The target is small archaeal modifier protein 2 from Pyrococcus furiosus: MKMIKVKVIGRNIEKEIEWREGMKVRDILRAVGFNTESAIAKVNGKVVLEDDEVKDGDFVEVIPVVSGG

The starting binder is a nanobody, numbered sequentially along its chain: EVKLVESGGGLVQPGGSLRLSCAASGFTIEDYLMGWYRQTPGKQRDLVADIWFTSGARYGDSVKGRFTISRDNTKNTVYLQMNSLKPEDTAVYYCAARTIIIGSPPYWGQGTQVTVSS

Modelled complex:
Amino acid sequence: MKMIKVKVIGRNIEKEIEWREGMKVRDILRAVGFNTESAIAKVNGKVVLEDDEVKDGDFVEVIPVVSGG
Amino acid sequence: EVKLVESGGGLVQPGGSLRLSCAASGFTIEDYLMGWYRQTPGKQRDLVADIWFTSGARYGDSVKGRFTISRDNTKNTVYLQMNSLKPEDTAVYYCAARTIIIGSPPYWGQGTQVTVSS
Repeated sequence: MKMIKVKVIGRNIEKEIEWREGMKVRDILRAVGFNTESAIAKVNGKVVLEDDEVKDGDFVEVIPVVSGG
Repeated sequence: EVKLVESGGGLVQPGGSLRLSCAASGFTIEDYLMGWYRQTPGKQRDLVADIWFTSGARYGDSVKGRFTISRDNTKNTVYLQMNSLKPEDTAVYYCAARTIIIGSPPYWGQGTQVTVSS
């Protein structure tokens, strides 16, 4: 099965997402409950934009945008 | 509340055509893997077709070339065009929606009966 591993940083949440060709970073963010206003994404350690494509086997980190507390 | 409402089923002769519709409410189909399944009594639901984004459609082997899945995001509706219908296509057809997270359970509609008979 083709998949992407996703980790939500700071929340100890890890998910596996079924990958299909043409999938974009924004799809990953939405799947785990975020968008570009609420999180930053890294793919394989590199910051990415919402319209960047993801590949089979990528590791995606979702970093929630937090206000200092 | 999430709802999927199928329509367009009915009785049709072999070789005929039907178009099924699945109207969704409570969510945006754009973000979901949308699909059609069919079931005969005593058997599991079988994938007929699914679609994600614009043109990422998959079909069961027995329907390839005869059935076409499509969606209209502005109407929040998914369609199944069924051509060259055979008696073997007789079943209850269910619309389904699931997230792309592996292991997530689908939402199901109530189903619409398709009967192909002389």

The site comprises the target's Lys15–Glu18 strand, nearby Met1 and Met3, the Arg20–Met23 loop, and a helix bearing Asp27, Arg30 and Ala31. In the binder's CDR3 loop, Ile100 and Ile102 form backbone hydrogen bonds with target Glu18 and Glu16. Binder Asp31, Asp50 and Arg98 form salt bridges with target Arg30, Arg20 and Glu18, respectively. All structures and outcomes here are computed, and none has been tested experimentally.

The first variant has tryptophan in place of Leu33, valine in place of Trp52 and phenylalanine in place of Ile102, and the modelled interface deteriorates. Originally, Leu33 and Trp52 both rest against target Arg20, while Ile102 lies across the strands. The variant cannot be placed reliably, and the effects of its edits cannot be separated.

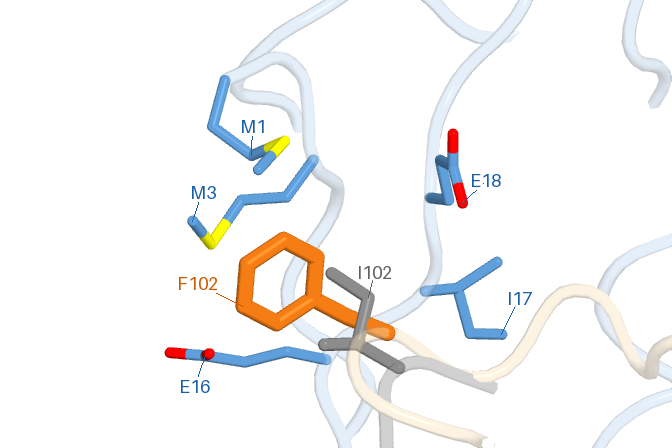
Phenylalanine (orange) in place of Ile102 (gray), with target Met1, Met3 and Glu16–Glu18 (blue). Here and below, any dashes link polar atoms that lie close in one sampled model; the text follows the consensus of the predictions, so the two can differ.

Alanine in place of Thr54 leaves predicted binding about the same and is not kept. This CDR2 threonine has no persistent partner, and alanine only grazes target Gly22, Arg26 and Asp27, suggesting that the hydroxyl is dispensable.

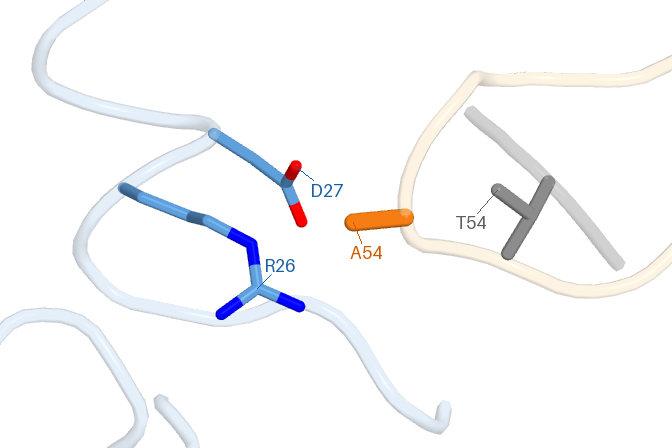
Alanine in place of Thr54 near target Arg26 and Asp27, with the old binder superimposed on the new pose.

Isoleucine in place of Leu33 is disfavored by the calculation. This CDR1 position loses its packing against target Arg20, and binder Trp52 parts from target Asp27. New contacts from binder Phe53 and Thr54 to the target helix apparently do not compensate.

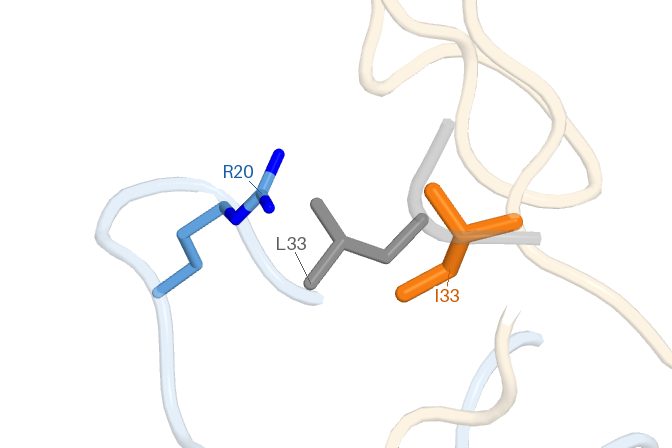
Isoleucine in place of Leu33, with target Arg20.

Alanine in place of both Thr54 and Ile102 is predicted to impair binding. Ala102 keeps the backbone bond to target Glu16 but no longer reaches Met1, Ile17 or Glu18. Because the edit at 54 is neutral alone, this lost packing is the likelier cause.

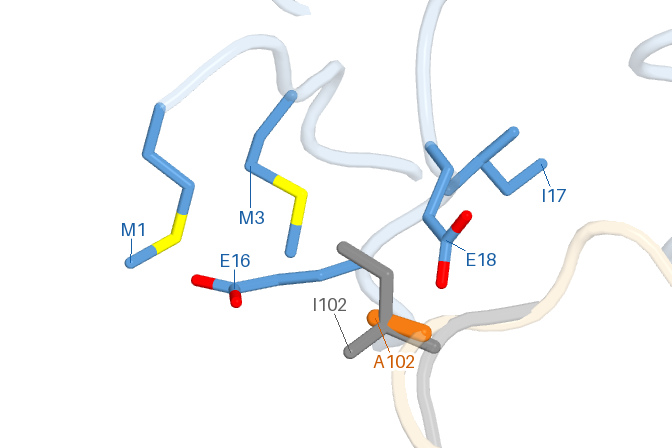
Alanine in place of Ile102, with target Met1, Met3 and Glu16–Glu18.

With histidine in place of Phe53, the modelled interface improves, giving a new best design so far. Phenylalanine presses against target Asp27, whereas histidine only brushes it, and binder Ile100 gains contact with target Met23. A polar ring may be a better neighbor for the carboxylate than a hydrophobic one.

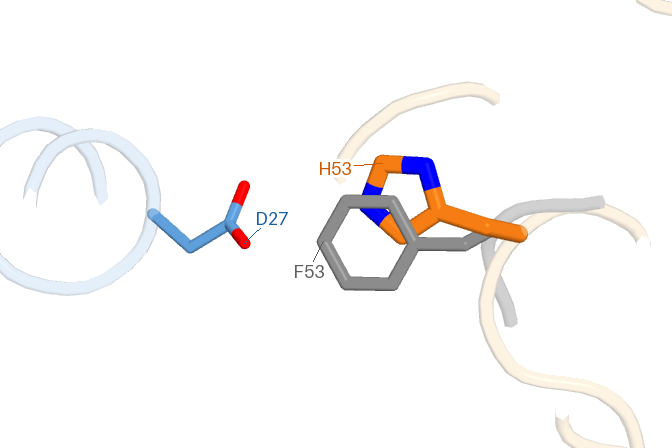
Histidine in place of Phe53, with target Asp27.

Asparagine in place of Ile100 is strongly disfavored by the calculation. Isoleucine sits among target Ile17, Met23 and Ala31, and the variant has no dependable pose. A polar amide probably cannot satisfy its hydrogen bonds in this hydrophobic patch.

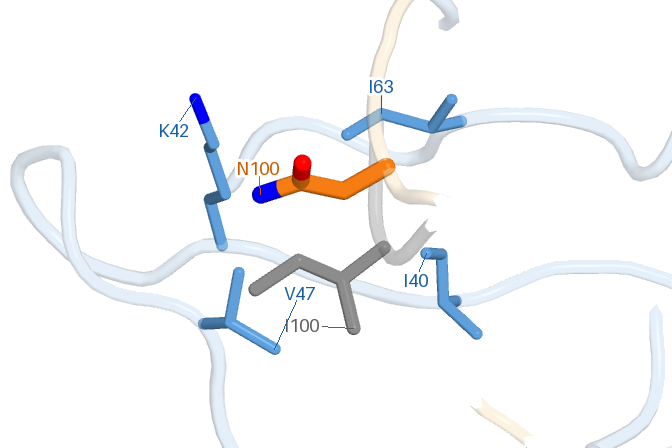
Asparagine in place of Ile100 near target Ile40, Lys42, Val47 and Ile63, with the old binder superimposed on the new pose.

Proline in place of Ala57 impairs predicted binding. Neither residue steadily touches the target, yet binder Asp31 loses its salt bridge, and Trp52 and Ile100 lose contact with target Met23. Proline may act indirectly by constraining the CDR2 backbone.

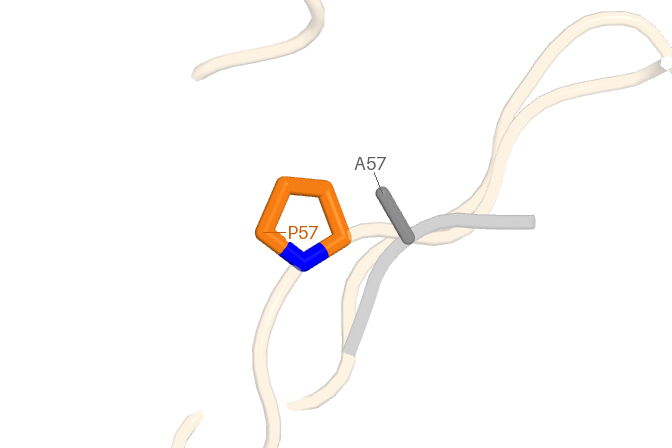
Proline in place of Ala57, with no target residue near enough to draw.

With tyrosine in place of His53, alanine in place of Arg58 and arginine in place of Ile101, the modelled interface deteriorates sharply. Beforehand, Arg58 pairs with target Glu18 and Ile101 rests on target Ala31. Removing that charge pair or adding a charge at a nonpolar contact could be costly, but the new arrangement is too uncertain to say.

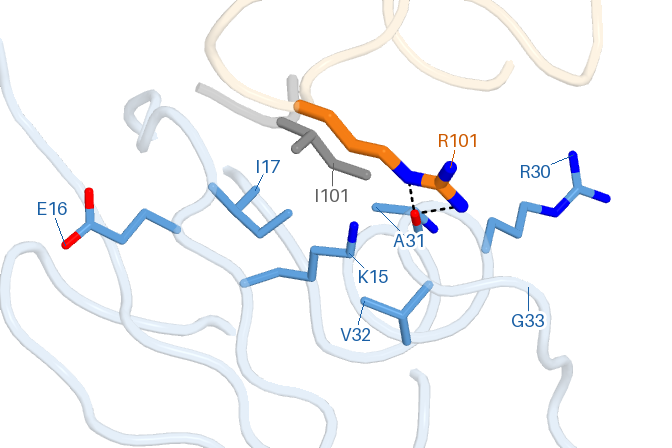
Arginine in place of Ile101, with target Lys15–Ile17 and Arg30–Gly33.

Tyrosine in place of Asp50, together with histidine in place of Arg58, is predicted to impair binding severely. The original residues form salt bridges with target Arg20 and Glu18, respectively. No reliable complex emerges, plausibly because both charged partners disappear at once.

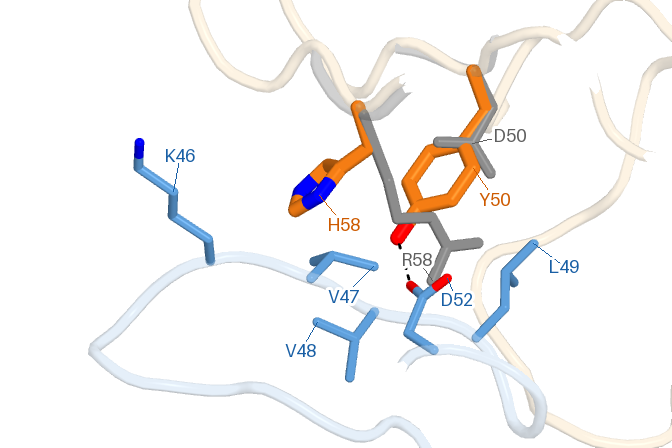
Tyrosine in place of Asp50 and histidine in place of Arg58 near target Lys46–Leu49 and Asp52, with the old binder superimposed on the new pose.

The calculation disfavors asparagine in place of Leu33. Both side chains only skim target Arg20 in this background, but the salt bridge from binder Asp50 to that arginine is lost. A nonpolar residue at 33 may help hold the pair together.

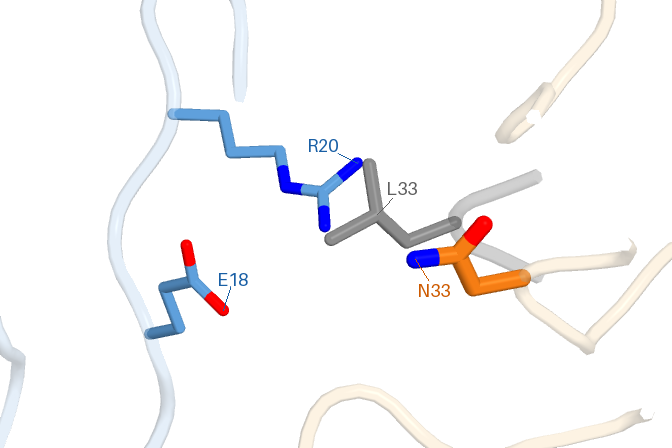
Asparagine in place of Leu33, with target Glu18 and Arg20.

Lysine in place of His53 and glutamate in place of Thr54 are together predicted to improve binding, and both enter the best design so far. Where histidine makes marginal contact, lysine forms a salt bridge with target Asp27, although it also approaches the positive target Arg30. Position 54 still has no steady partner. The bridge is a plausible explanation, but lysine is not tested alone.

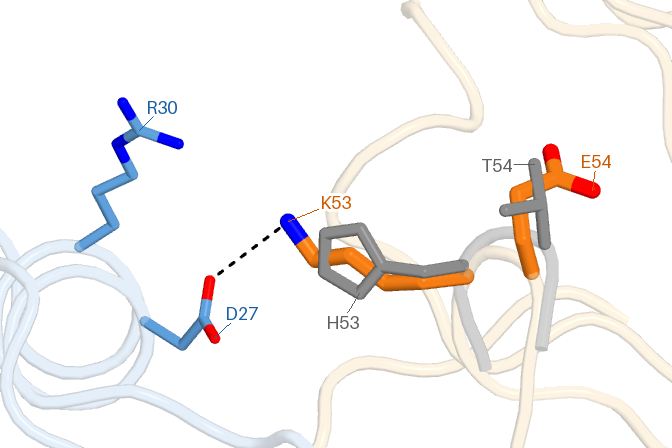
Lysine in place of His53 and glutamate in place of Thr54, with target Asp27 and Arg30.

With threonine in place of Arg58, lysine in place of Arg98 and methionine in place of Ile102, the modelled interface deteriorates. The arginines' salt bridges to target Glu18 vanish, even though lysine retains a positive charge, and Met102 lacks isoleucine's contact with target Met1. Any of these losses could contribute.

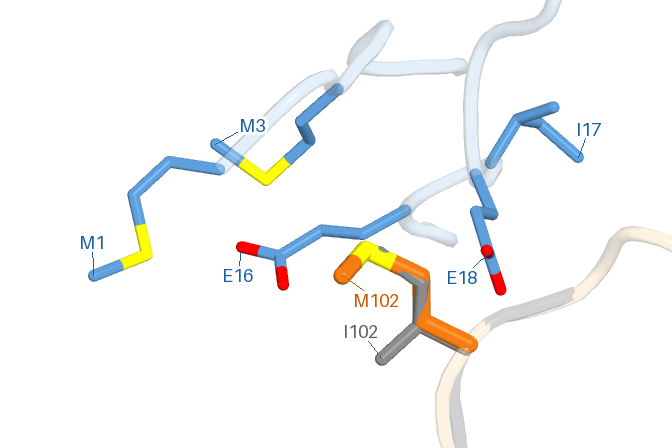
Methionine in place of Ile102, with target Met1, Met3 and Glu16–Glu18.

A variant with aspartate in place of Ile51, arginine in place of Trp52 and phenylalanine in place of Ile102 is heavily disfavored by the calculation. Ile51 hardly meets the target, whereas Trp52 covers target Arg20, Met23 and Asp27. Arginine at 52 might repel target Arg20, and aspartate might disturb the binder's fold, but without a credible pose both ideas are conjecture.

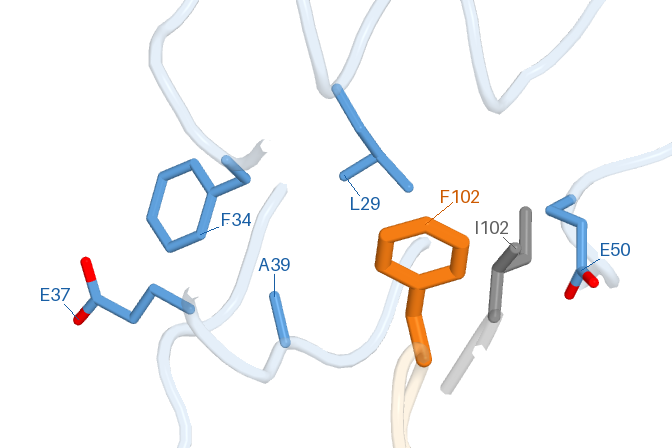
Phenylalanine in place of Ile102 near target Leu29, Phe34, Glu37, Ala39 and Glu50, with the old binder superimposed on the new pose.

Isoleucine in place of Leu33, histidine in place of Lys53 and alanine in place of Glu54 slightly improve the modelled interface, and this becomes the best design so far. Position 53 gives up its salt bridge to target Asp27, while binder Arg58 gains packing against target Arg20. Ile33 maintains leucine's contact with that arginine, which it fails to do as a lone edit, so its effect seems to depend on context. The contacts do not clearly explain the small net gain.

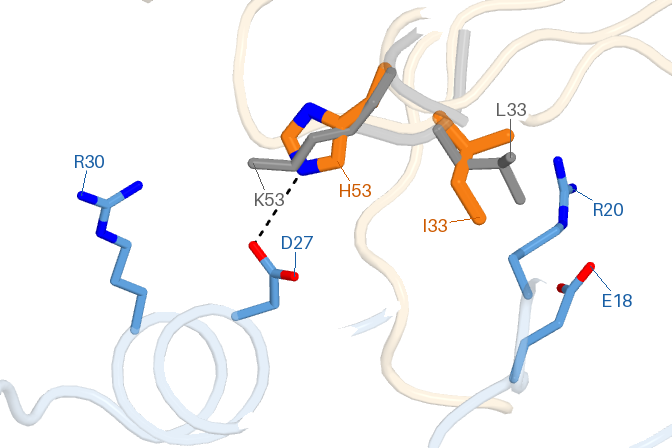
Isoleucine in place of Leu33 and histidine in place of Lys53, with target Glu18, Arg20, Asp27 and Arg30.

Glycine in place of Ser55, serine in place of Gly56 and alanine in place of Ile102 leave predicted binding essentially unchanged and are not retained. Position 56 loses a backbone hydrogen bond to target Arg20, binder Asp31 loses its salt bridge, and Ala102 covers less of the strands. A new backbone bond from Gly55 to target Glu21 may help offset these losses.

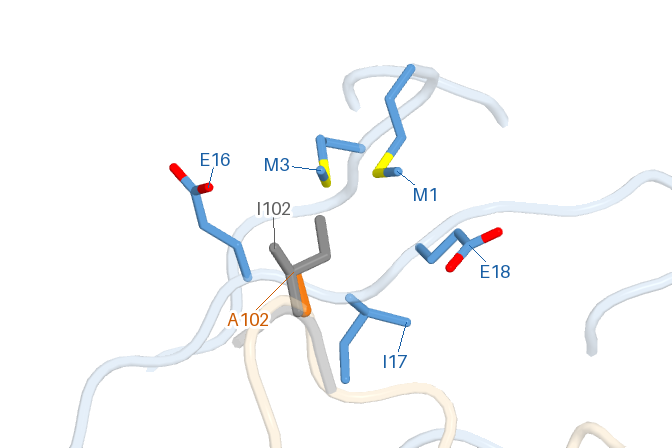
Alanine in place of Ile102, with target Met1, Met3 and Glu16–Glu18.

Combining proline in place of Ala57, alanine in place of Ile102 and glutamate in place of Pro105 is predicted to impair binding. Positions 57 and 105 have no lasting target contact before or after. Packing at 102 shrinks and binder Arg58 loses its bridge to target Glu18, but no single edit can be blamed.

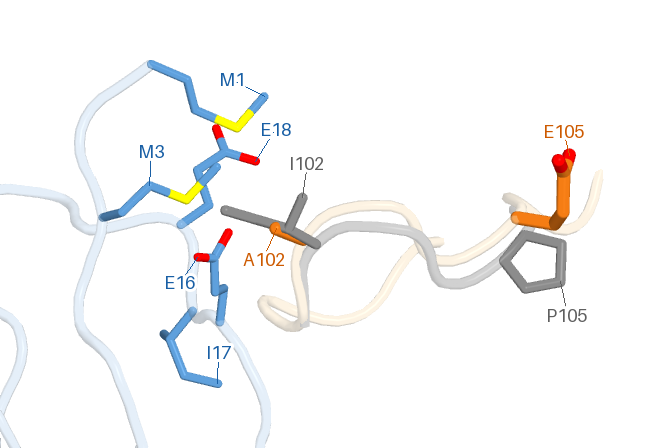
Alanine in place of Ile102 and glutamate in place of Pro105, with target Met1, Met3 and Glu16–Glu18.

The best design overall has isoleucine in place of Leu33, histidine in place of Phe53 and alanine in place of Thr54: EVKLVESGGGLVQPGGSLRLSCAASGFTIEDYIMGWYRQTPGKQRDLVADIWHASGARYGDSVKGRFTISRDNTKNTVYLQMNSLKPEDTAVYYCAARTIIIGSPPYWGQGTQVTVSS

The calculation favors it over the starting binder by a large margin, although confidence in its modelled interface is only moderate.

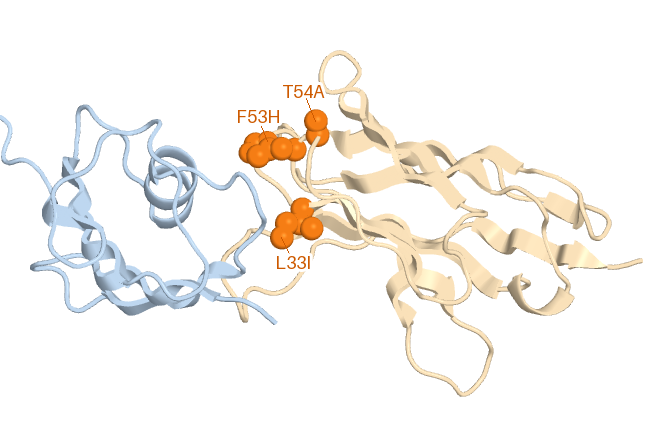
The final complex, with the target pale blue, the binder pale orange and the side chains that differ from the start as orange spheres.

Against this target, the predictions favor a hydrophobic CDR3 whose backbone pairs with the Glu16–Glu18 strand. Binder Ile100, set against target Ile17, Met23 and Ala31, has the clearest support. Isoleucine also suits 101 and 102, although alanine at 102 is tolerated in one combination. Around this core, the favored designs keep complementary charges: binder Asp50 for target Arg20, binder Arg58 and Arg98 for target Glu18, and binder Asp31 for target Arg30.

They also keep binder Trp52 and an aliphatic residue at 33 beside target Arg20. At binder position 53, facing target Asp27, designs with histidine or lysine fare better than the start with phenylalanine, while position 54 is permissive. The predictions argue against asparagine at binder positions 33 or 100, proline at 57, and combinations that remove Trp52 or the salt bridges to target Glu18 and Arg20.